How does a nanobody hold on to a surface that is part grease and part charge? Our target, a LytTR family transcriptional regulator from Cytophagales, posed that problem. Its site combined a strand with exposed backbone groups, hydrophobic side chains on that strand and a nearby helix, and positively charged residues alongside.

The target sequence, possibly a single domain of the protein, was: MSTASTASSARANAEELQNLRLYQREVGQQSFPVANLVFLQSETNYTWLYWQDGKRMLMPRTLKFYEPKLPKQHFFRLHRNCVVNARYIVAIEREQGGIFVVLTTGERLAISRRRWTAVKQFIHQYKLSMAN

The starting nanobody was: QVQLVESGGGLVQAGGSLRLSCAASGLTSSIRAMGWFRQAPGKEREFVAAIFRGGYTYYADSVKGRFTISRDNSKNTQYLQMNSLKPEDTAVYYCAADYGFVDKNSDDWDYWGQGTQVTVSS

In silico complex, binder last:
Amino acid sequence: MSTASTASSARANAEELQNLRLYQREVGQQSFPVANLVFLQSETNYTWLYWQDGKRMLMPRTLKFYEPKLPKQHFFRLHRNCVVNARYIVAIEREQGGIFVVLTTGERLAISRRRWTAVKQFIHQYKLSMAN
Amino acid sequence: QVQLVESGGGLVQAGGSLRLSCAASGLTSSIRAMGWFRQAPGKEREFVAAIFRGGYTYYADSVKGRFTISRDNSKNTQYLQMNSLKPEDTAVYYCAADYGFVDKNSDDWDYWGQGTQVTVSS
Repeated sequence: MSTASTASSARANAEELQNLRLYQREVGQQSFPVANLVFLQSETNYTWLYWQDGKRMLMPRTLKFYEPKLPKQHFFRLHRNCVVNARYIVAIEREQGGIFVVLTTGERLAISRRRWTAVKQFIHQYKLSMAN
Repeated sequence: QVQLVESGGGLVQAGGSLRLSCAASGLTSSIRAMGWFRQAPGKEREFVAAIFRGGYTYYADSVKGRFTISRDNSKNTQYLQMNSLKPEDTAVYYCAADYGFVDKNSDDWDYWGQGTQVTVSS
């Protein structure tokens, strides 16, 4: 058994258990499983966090603040205003009006034309990781 | 690896119905998408329908309302119920499966069955 195989398993388990600590004025600091976060949408200097249960939170931090805190194995940027959790993608739709990811929650999120090559590369790597 | 075996094709009169089946075997636990494509002589392979983990479905516009895709997870089998068949539905129907995120483009799907002929006579 190689050291790389053992390290990969440990990393996957840690990412699965990873929490995001969020402060909300009326509730205080709480921890939320990153696995339940479906996508993030920037709105000026704020970020909407969309959760699997259908709830959303508006946080007073930019998307750039959150992106490094998310496991790169599962989260990737669709365009400058949106980061998605690949666990929740069900399909890619290519239509005359653009390219979209379709989520388990029903949302359709646009992929920018500039990001399409990078998104294809991420999808390819994600497929390889699941084939093992 | 995944192996896919289609069945249920045949000859049917216009207005009739057929039910196609596709059984998956091998490393099936990671299958996220199953679907159907079809190819008529002299035409490119075209998307028909797909079903994803969680039960989400998509249909080509030409079959929407007439075809229904479903999946029995306990048997790793998907079904395509084809109603109100038309001569233009005549094609070889291919079952497909994938571990990742695919679209209506056949090039994105990694696993394919051998195909089953559907012929709709007028």

Residues are numbered sequentially along each chain, without an antibody numbering scheme. All the structures were modeled, so every effect on binding you will hear about is a prediction, not a measurement.

At the start, the binder's CDR3 loop laid Phe101 among hydrophobic target residues and set aspartates against the target's Arg94 and Lys127. CDR2 brought aromatic rings to the strand around target Val90, and CDR1 reached target Met130. Each mutant was compared with the best design up to that point, which I will call the baseline.

## Mutant 1: Arg32Met

With Arg32Met, predicted binding weakened. In CDR1, the binder's arginine had hydrogen-bonded to the backbone of target Ile89 and rested against Met130. Methionine offered a long side chain but no hydrogen-bond donor, which may be why the mutant could not be placed with confidence.

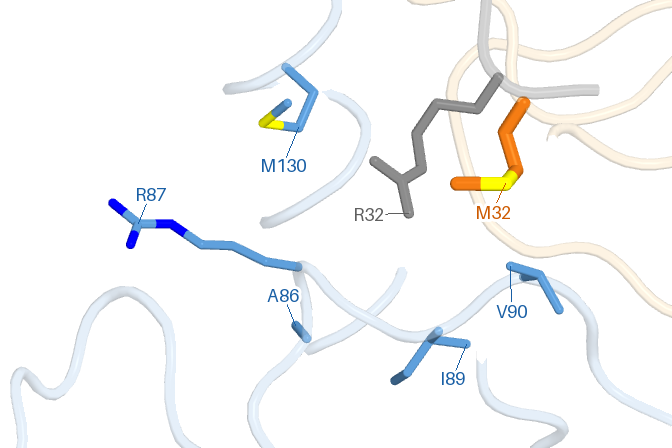
Arg32Met near target Ile89 and Met130, with the old side chain in gray, the new one in orange and target residues in blue. These views use one predicted model apiece and draw its polar contacts as dashes; only those that persist from model to model count as bonds in the text.

## Mutant 2: Asp98Trp

For Asp98Trp, the model reported impaired binding. This CDR3 aspartate had formed a salt bridge with target Lys127. Tryptophan removed the negative charge and added a bulky ring, and either change could have accounted for the lack of a reliable pose.

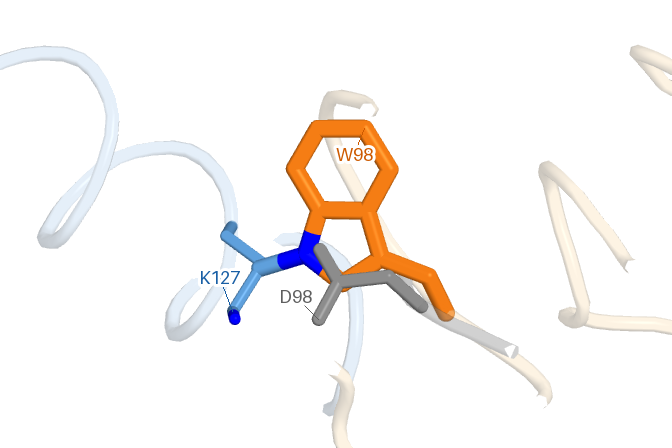
Asp98Trp beside target Lys127.

## Mutant 3: Tyr58Pro/Gly100Lys

Against the baseline, Tyr58Pro/Gly100Lys was predicted to be a poorer binder. Its placement was uncertain. In CDR2, Tyr58 had lain against the target's Ala91 and Val102, while Gly100 in CDR3 had only grazed target Lys127. Proline removed a ring and constrained the backbone, and lysine put like charges close together, but we could not separate the two effects.

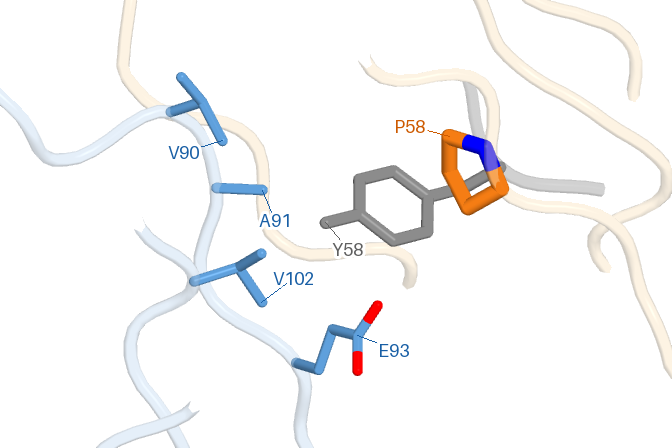
Tyr58Pro with target Val90, Ala91, Glu93 and Val102.

## Mutant 4: Phe101Val/Asp103Ala

The computed verdict on Phe101Val/Asp103Ala was that it hurt binding. Phe101 had nestled among target Ala86, Ile89, Ile92, Ile123 and Tyr126, and Asp103 had touched Ile92 and formed a salt bridge with Arg94. Shrinking both CDR3 residues presumably cost hydrophobic contact and charge pairing together, and no dependable pose emerged.

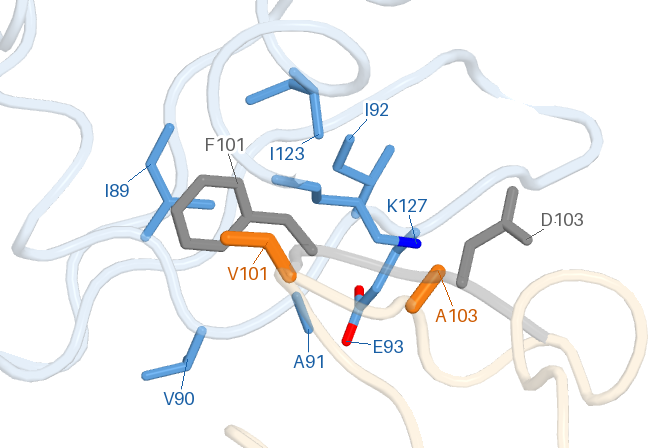
Phe101Val/Asp103Ala near target Ile89, Ile92, Ile123 and Lys127.

## Mutant 5: Arg53Leu/Lys104Arg

Arg53Leu/Lys104Arg moved predicted binding upward. Yet both positions were peripheral. Arg53 in CDR2 had brushed target Val90, and leucine made no consistent contact. In CDR3, arginine skimmed target Ile92 just as lysine had.

Elsewhere, the binder's Thr28 and Ser29 gained hydrogen bonds to the backbone of target Ala131 and Met130, respectively, and Tyr56 moved from target Thr104 to target Val102. The benefit may therefore have been indirect, and neither mutation could be credited alone. The pair became part of the baseline.

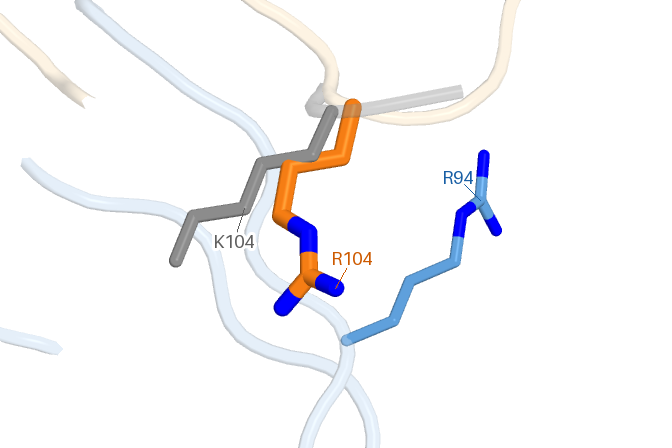
Lys104Arg near target Arg94.

## Mutant 6: Phe101Met

With Phe101Met, modeled binding weakened sharply. The binder's ring had been contacting target Ile89, Val90, Ile92, Ile123 and Tyr126, whereas the mutant had no trustworthy pose. Methionine is hydrophobic too, so the inference was that this patch suited a broad, rigid ring better than a flexible chain.

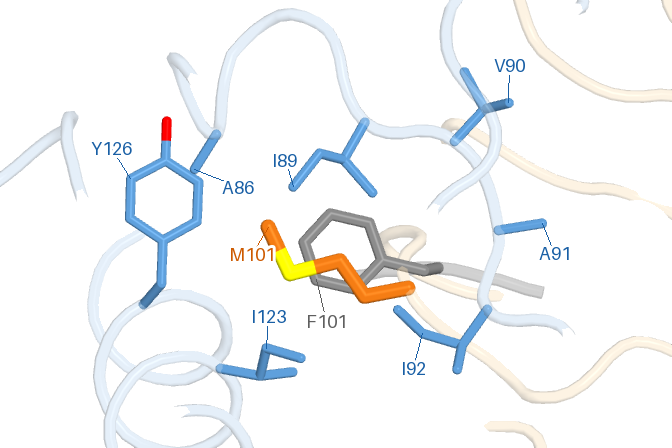
Phe101Met among target Ile89, Val90, Ile92, Ile123 and Tyr126.

## Mutant 7: Tyr56Phe/Tyr58Arg

The model returned impaired binding for Tyr56Phe/Tyr58Arg. At binder position 56, phenylalanine kept tyrosine's contacts with the target's Val90 and Val102. At 58, arginine kept the contact with target Glu93 and added a salt bridge to it. These contacts did not explain the decline, although an exposed salt bridge often gains little once it has paid for displacing water.

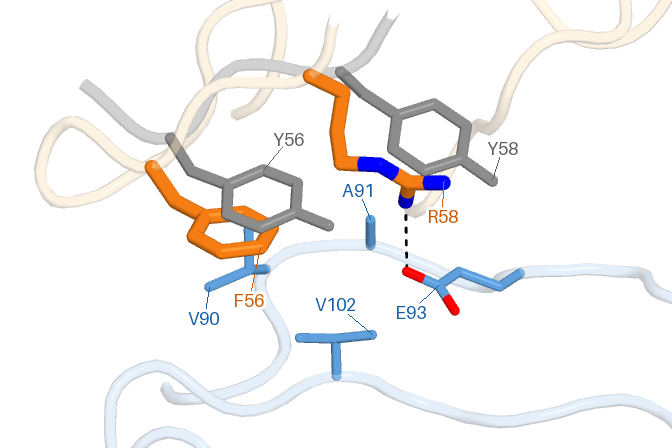
Tyr56Phe/Tyr58Arg with target Val90, Ala91, Glu93 and Val102.

## Mutant 8: Tyr99Asp

Relative to the baseline, Tyr99Asp was expected to be a much poorer binder. This CDR3 tyrosine had covered target Met130 and Ala131, and the mutant could not be positioned reliably. A small charged group was probably a poor substitute for a ring on that nonpolar surface, even with target Lys127 nearby.

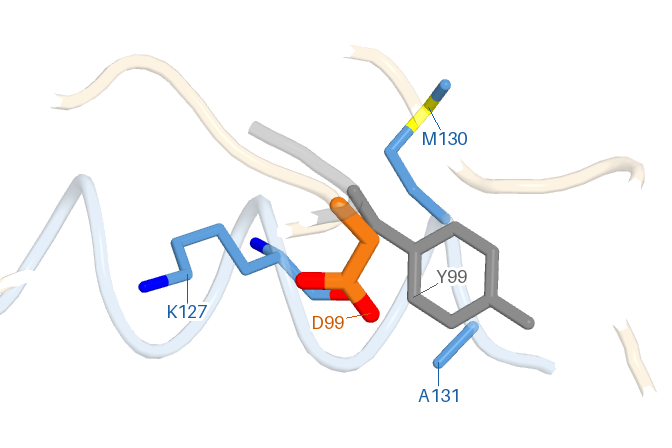
Tyr99Asp, laid onto the baseline pose, with target Lys127, Met130 and Ala131.

## Mutant 9: Ser29Asp/Tyr99Arg

Ser29Asp/Tyr99Arg was judged strongly detrimental to predicted binding. Its pose was unresolved. The binder's Ser29 had hydrogen-bonded to the backbone of target Met130, and aspartate lacks serine's hydroxyl donor. Tyr99 again gave up its ring over Met130 and Ala131, now for a positive charge. That fitted a preference for the ring, though the second mutation clouded the comparison.

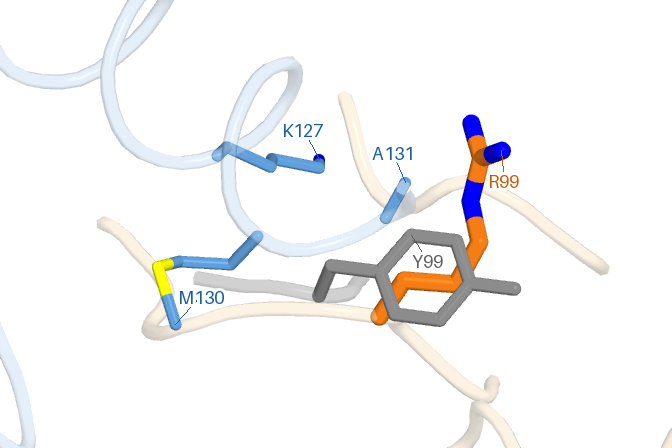
Tyr99Arg with target Lys127, Met130 and Ala131.

## Mutant 10: Asp98Tyr

Asp98Tyr sent computed binding steeply downward. In this baseline, the binder's Asp98 both leaned on target Lys127 and paired with its charge. Tyrosine's neutral hydroxyl could not reproduce that salt bridge, a plausible reason why no convincing pose appeared.

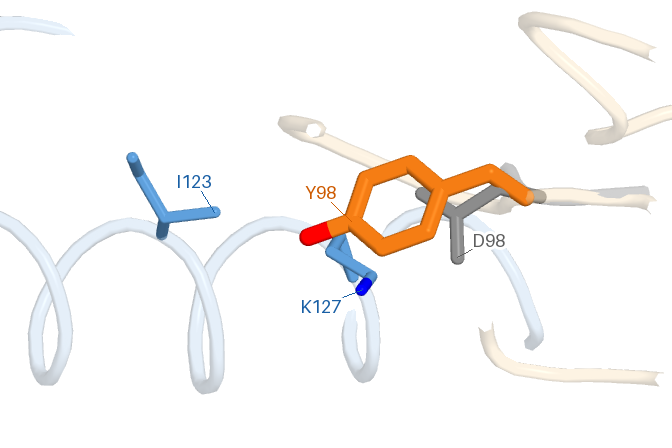
Asp98Tyr, laid onto the baseline pose, with target Ile123 and Lys127.

## Mutant 11: Asp98Trp

With Asp98Trp, now on the updated baseline, predicted binding fell a long way. Once more the aspartate's partnership with target Lys127 gave way to an uncertain pose. Both aromatic replacements pointed toward a small acidic residue here, although they could not distinguish lost charge from excess bulk.

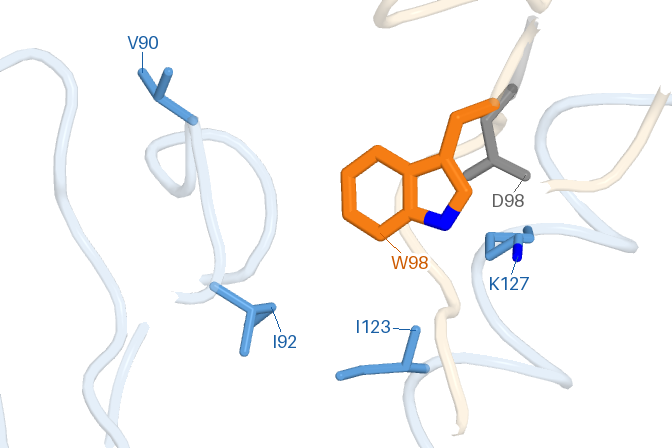
Asp98Trp, laid onto the baseline pose, with target Val90, Ile92, Ile123 and Lys127.

## Mutant 12: Asp108Thr

For Asp108Thr, the model reported improved binding. Threonine kept this CDR3 position's backbone hydrogen bond to target Lys127 but gave up the salt bridge with Arg94, and the binder's Tyr56 lost contact with target Val102. Those losses did not explain a gain. Perhaps the second acid was dispensable because the binder's Asp103 already paired with Arg94. Thr108 was carried forward.

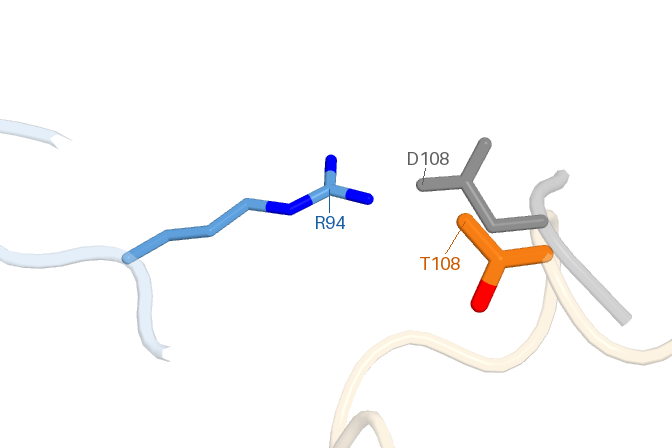
Asp108Thr beside target Arg94.

## Mutant 13: Phe101Ile

Phe101Ile was predicted to leave us a far poorer binder than the baseline. Isoleucine still touched target Ile89, Ala91, Ile92 and Ile123, adding Val90 and a backbone hydrogen bond to Lys127, but it no longer reached Tyr126.

The whole pose shifted. The binder's Phe52 and Tyr56 picked up contacts, while Thr28, Ser29 and Arg32 lost hydrogen bonds to the target backbone. As with methionine, hydrophobicity alone seemed insufficient, and the ring may have helped to seat the entire nanobody.

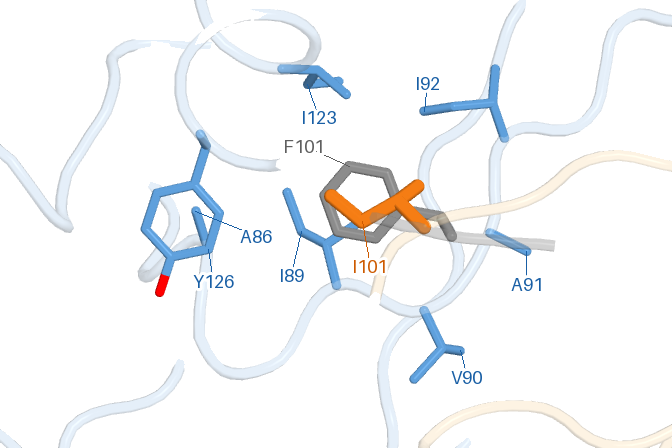
Phe101Ile among target Ile89, Ala91, Ile92, Ile123 and Tyr126.

## Mutant 14: Phe52Tyr

The computed verdict on Phe52Tyr was severely detrimental. This CDR2 ring stayed against target Val90, and tyrosine added a hydrogen bond to the backbone of Ile89. Nothing in those contacts accounted for so large a drop.

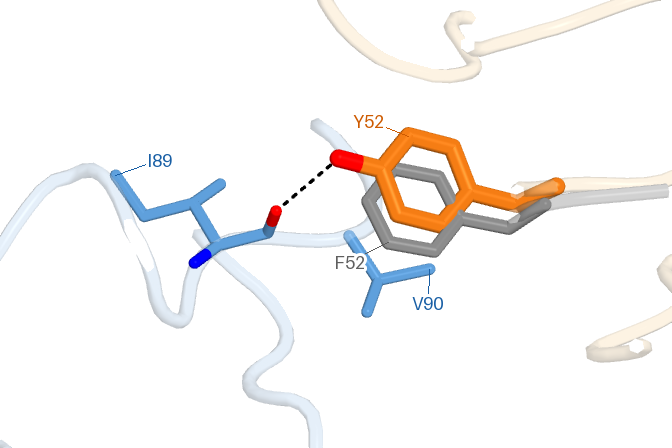
Phe52Tyr with target Ile89 and Val90.

## Mutant 15: Tyr56Gly/Asp103Leu

For Tyr56Gly/Asp103Leu, predicted binding headed sharply down. The binder's Tyr56 had contacted target Val90 and Thr104 and hydrogen-bonded to the latter's backbone, while Asp103 supplied the remaining salt bridge to Arg94. Glycine removed the ring and leucine removed the charge. No credible pose was found, and either loss could have been responsible.

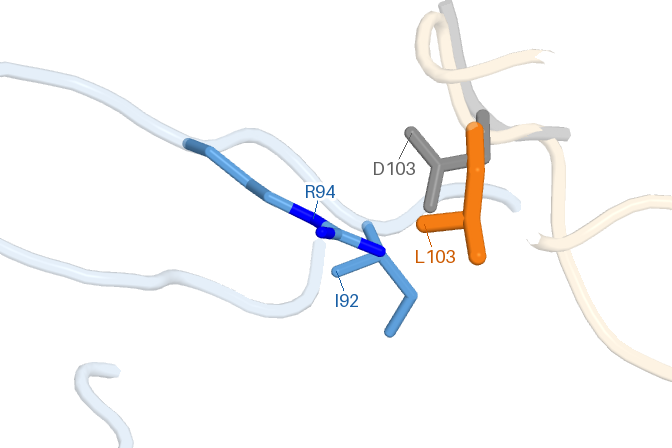
Asp103Leu, laid onto the baseline pose, with target Ile92 and Arg94.

## Mutant 16: Tyr58Phe

With Tyr58Phe, modeled binding improved. Both rings sat against target Val90 and Ala91, so shedding the hydroxyl may simply have suited that nonpolar spot. Elsewhere in the binder, Ser30 gained packing and a backbone hydrogen bond with target Met130, while Thr28 and Ser29 lost their hydrogen bonds. Tyr99 also took over from Asp98 in packing against target Lys127. Phe58 joined the baseline.

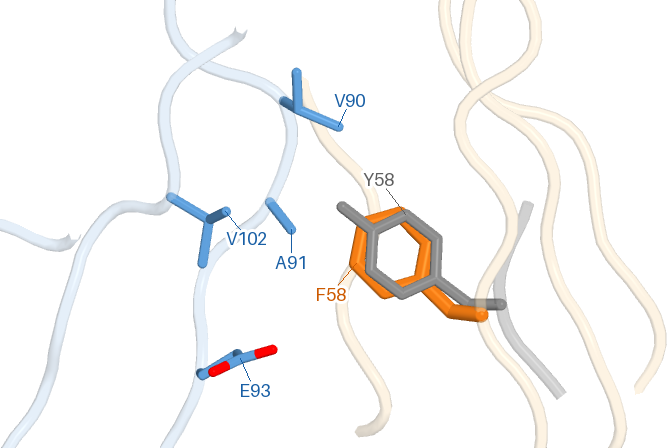
Tyr58Phe with target Val90, Ala91, Glu93 and Val102.

## Mutant 17: Tyr56Arg

The model showed essentially unaltered binding for Tyr56Arg. Arginine gave up tyrosine's contacts with target Val90 and Thr104 and hydrogen-bonded to the backbone of target Leu103 instead. The exchange appeared roughly even, suggesting that a ring was not essential here. The baseline kept Tyr56.

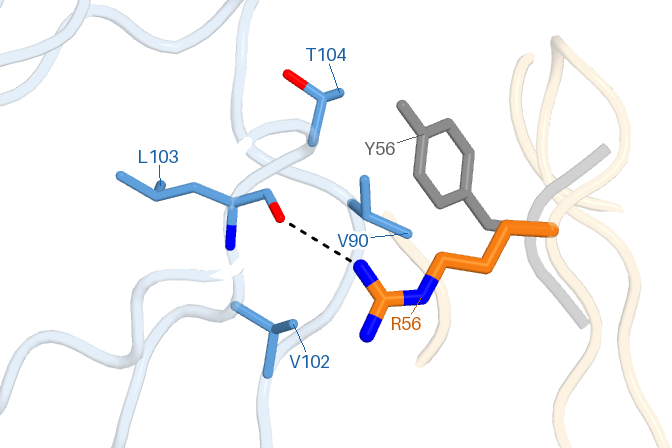
Tyr56Arg with target Val90, Val102, Leu103 and Thr104.

## Mutant 18: Phe52Tyr

Against the baseline that now carried Phe58, Phe52Tyr was predicted to bind about equally well. Tyrosine again touched target Val90 and hydrogen-bonded to the backbone of Ile89, but the binder's Arg32 lost its bonds to Ala86 and Ile89. The two residues may have competed for that backbone. Why the same mutation had cost so much earlier remained unexplained, and Phe52 stayed.

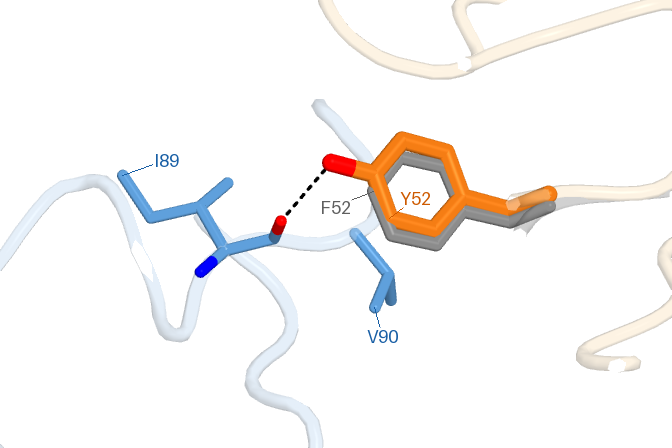
Phe52Tyr beside target Ile89 and Val90.

## What this target wanted

The best design was mutant 16, carrying Arg53Leu/Tyr58Phe/Lys104Arg/Asp108Thr. It was predicted to bind far better than the starting nanobody, with a confidently modeled interface.

Its sequence was: QVQLVESGGGLVQAGGSLRLSCAASGLTSSIRAMGWFRQAPGKEREFVAAIFLGGYTFYADSVKGRFTISRDNSKNTQYLQMNSLKPEDTAVYYCAADYGFVDRNSDTWDYWGQGTQVTVSS

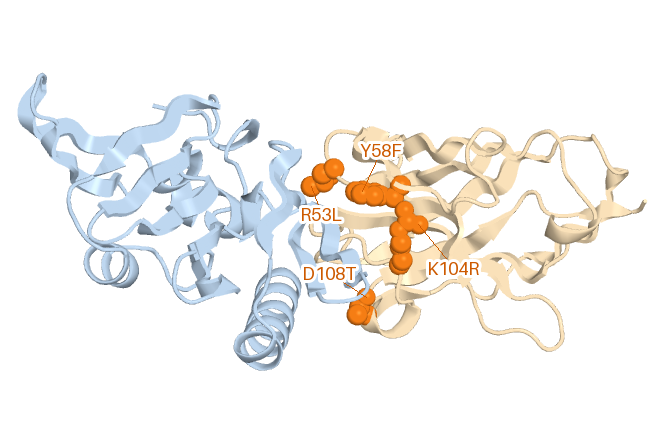
The final complex, with the target in pale blue, the binder in pale orange and side chains that differ from the start as orange spheres.

So what should you take home? The predictions favored an aromatic center, with the binder's Phe101 against target Ile89 through Ile92, Ile123 and Tyr126. Next to it, the binder's Val102 paired backbone to backbone with the target strand. They also favored Tyr99 over target Met130 and Ala131, and Arg32 donating hydrogen bonds to the backbone of target Ala86 and Ile89.

For the charges, they favored a small acid at binder position 98 facing target Lys127. Asp110 shared that lysine but was never tested, and Asp103, facing Arg94, was changed only in double mutants. At 108, neutral threonine did better than another acid.

In CDR2, the predictions favored plain phenylalanine at 58 and gave no reason to replace it at 52, both against target Val90. Position 56 tolerated tyrosine or arginine, each bonding to the target backbone.

They argued against aliphatic replacements at 101, bulky aromatics at 98, charges at 99 and loss of the donor at 32. And an extra hydrogen bond or salt bridge was no guarantee of better predicted binding: the gains came from changes around the edges that left the center intact.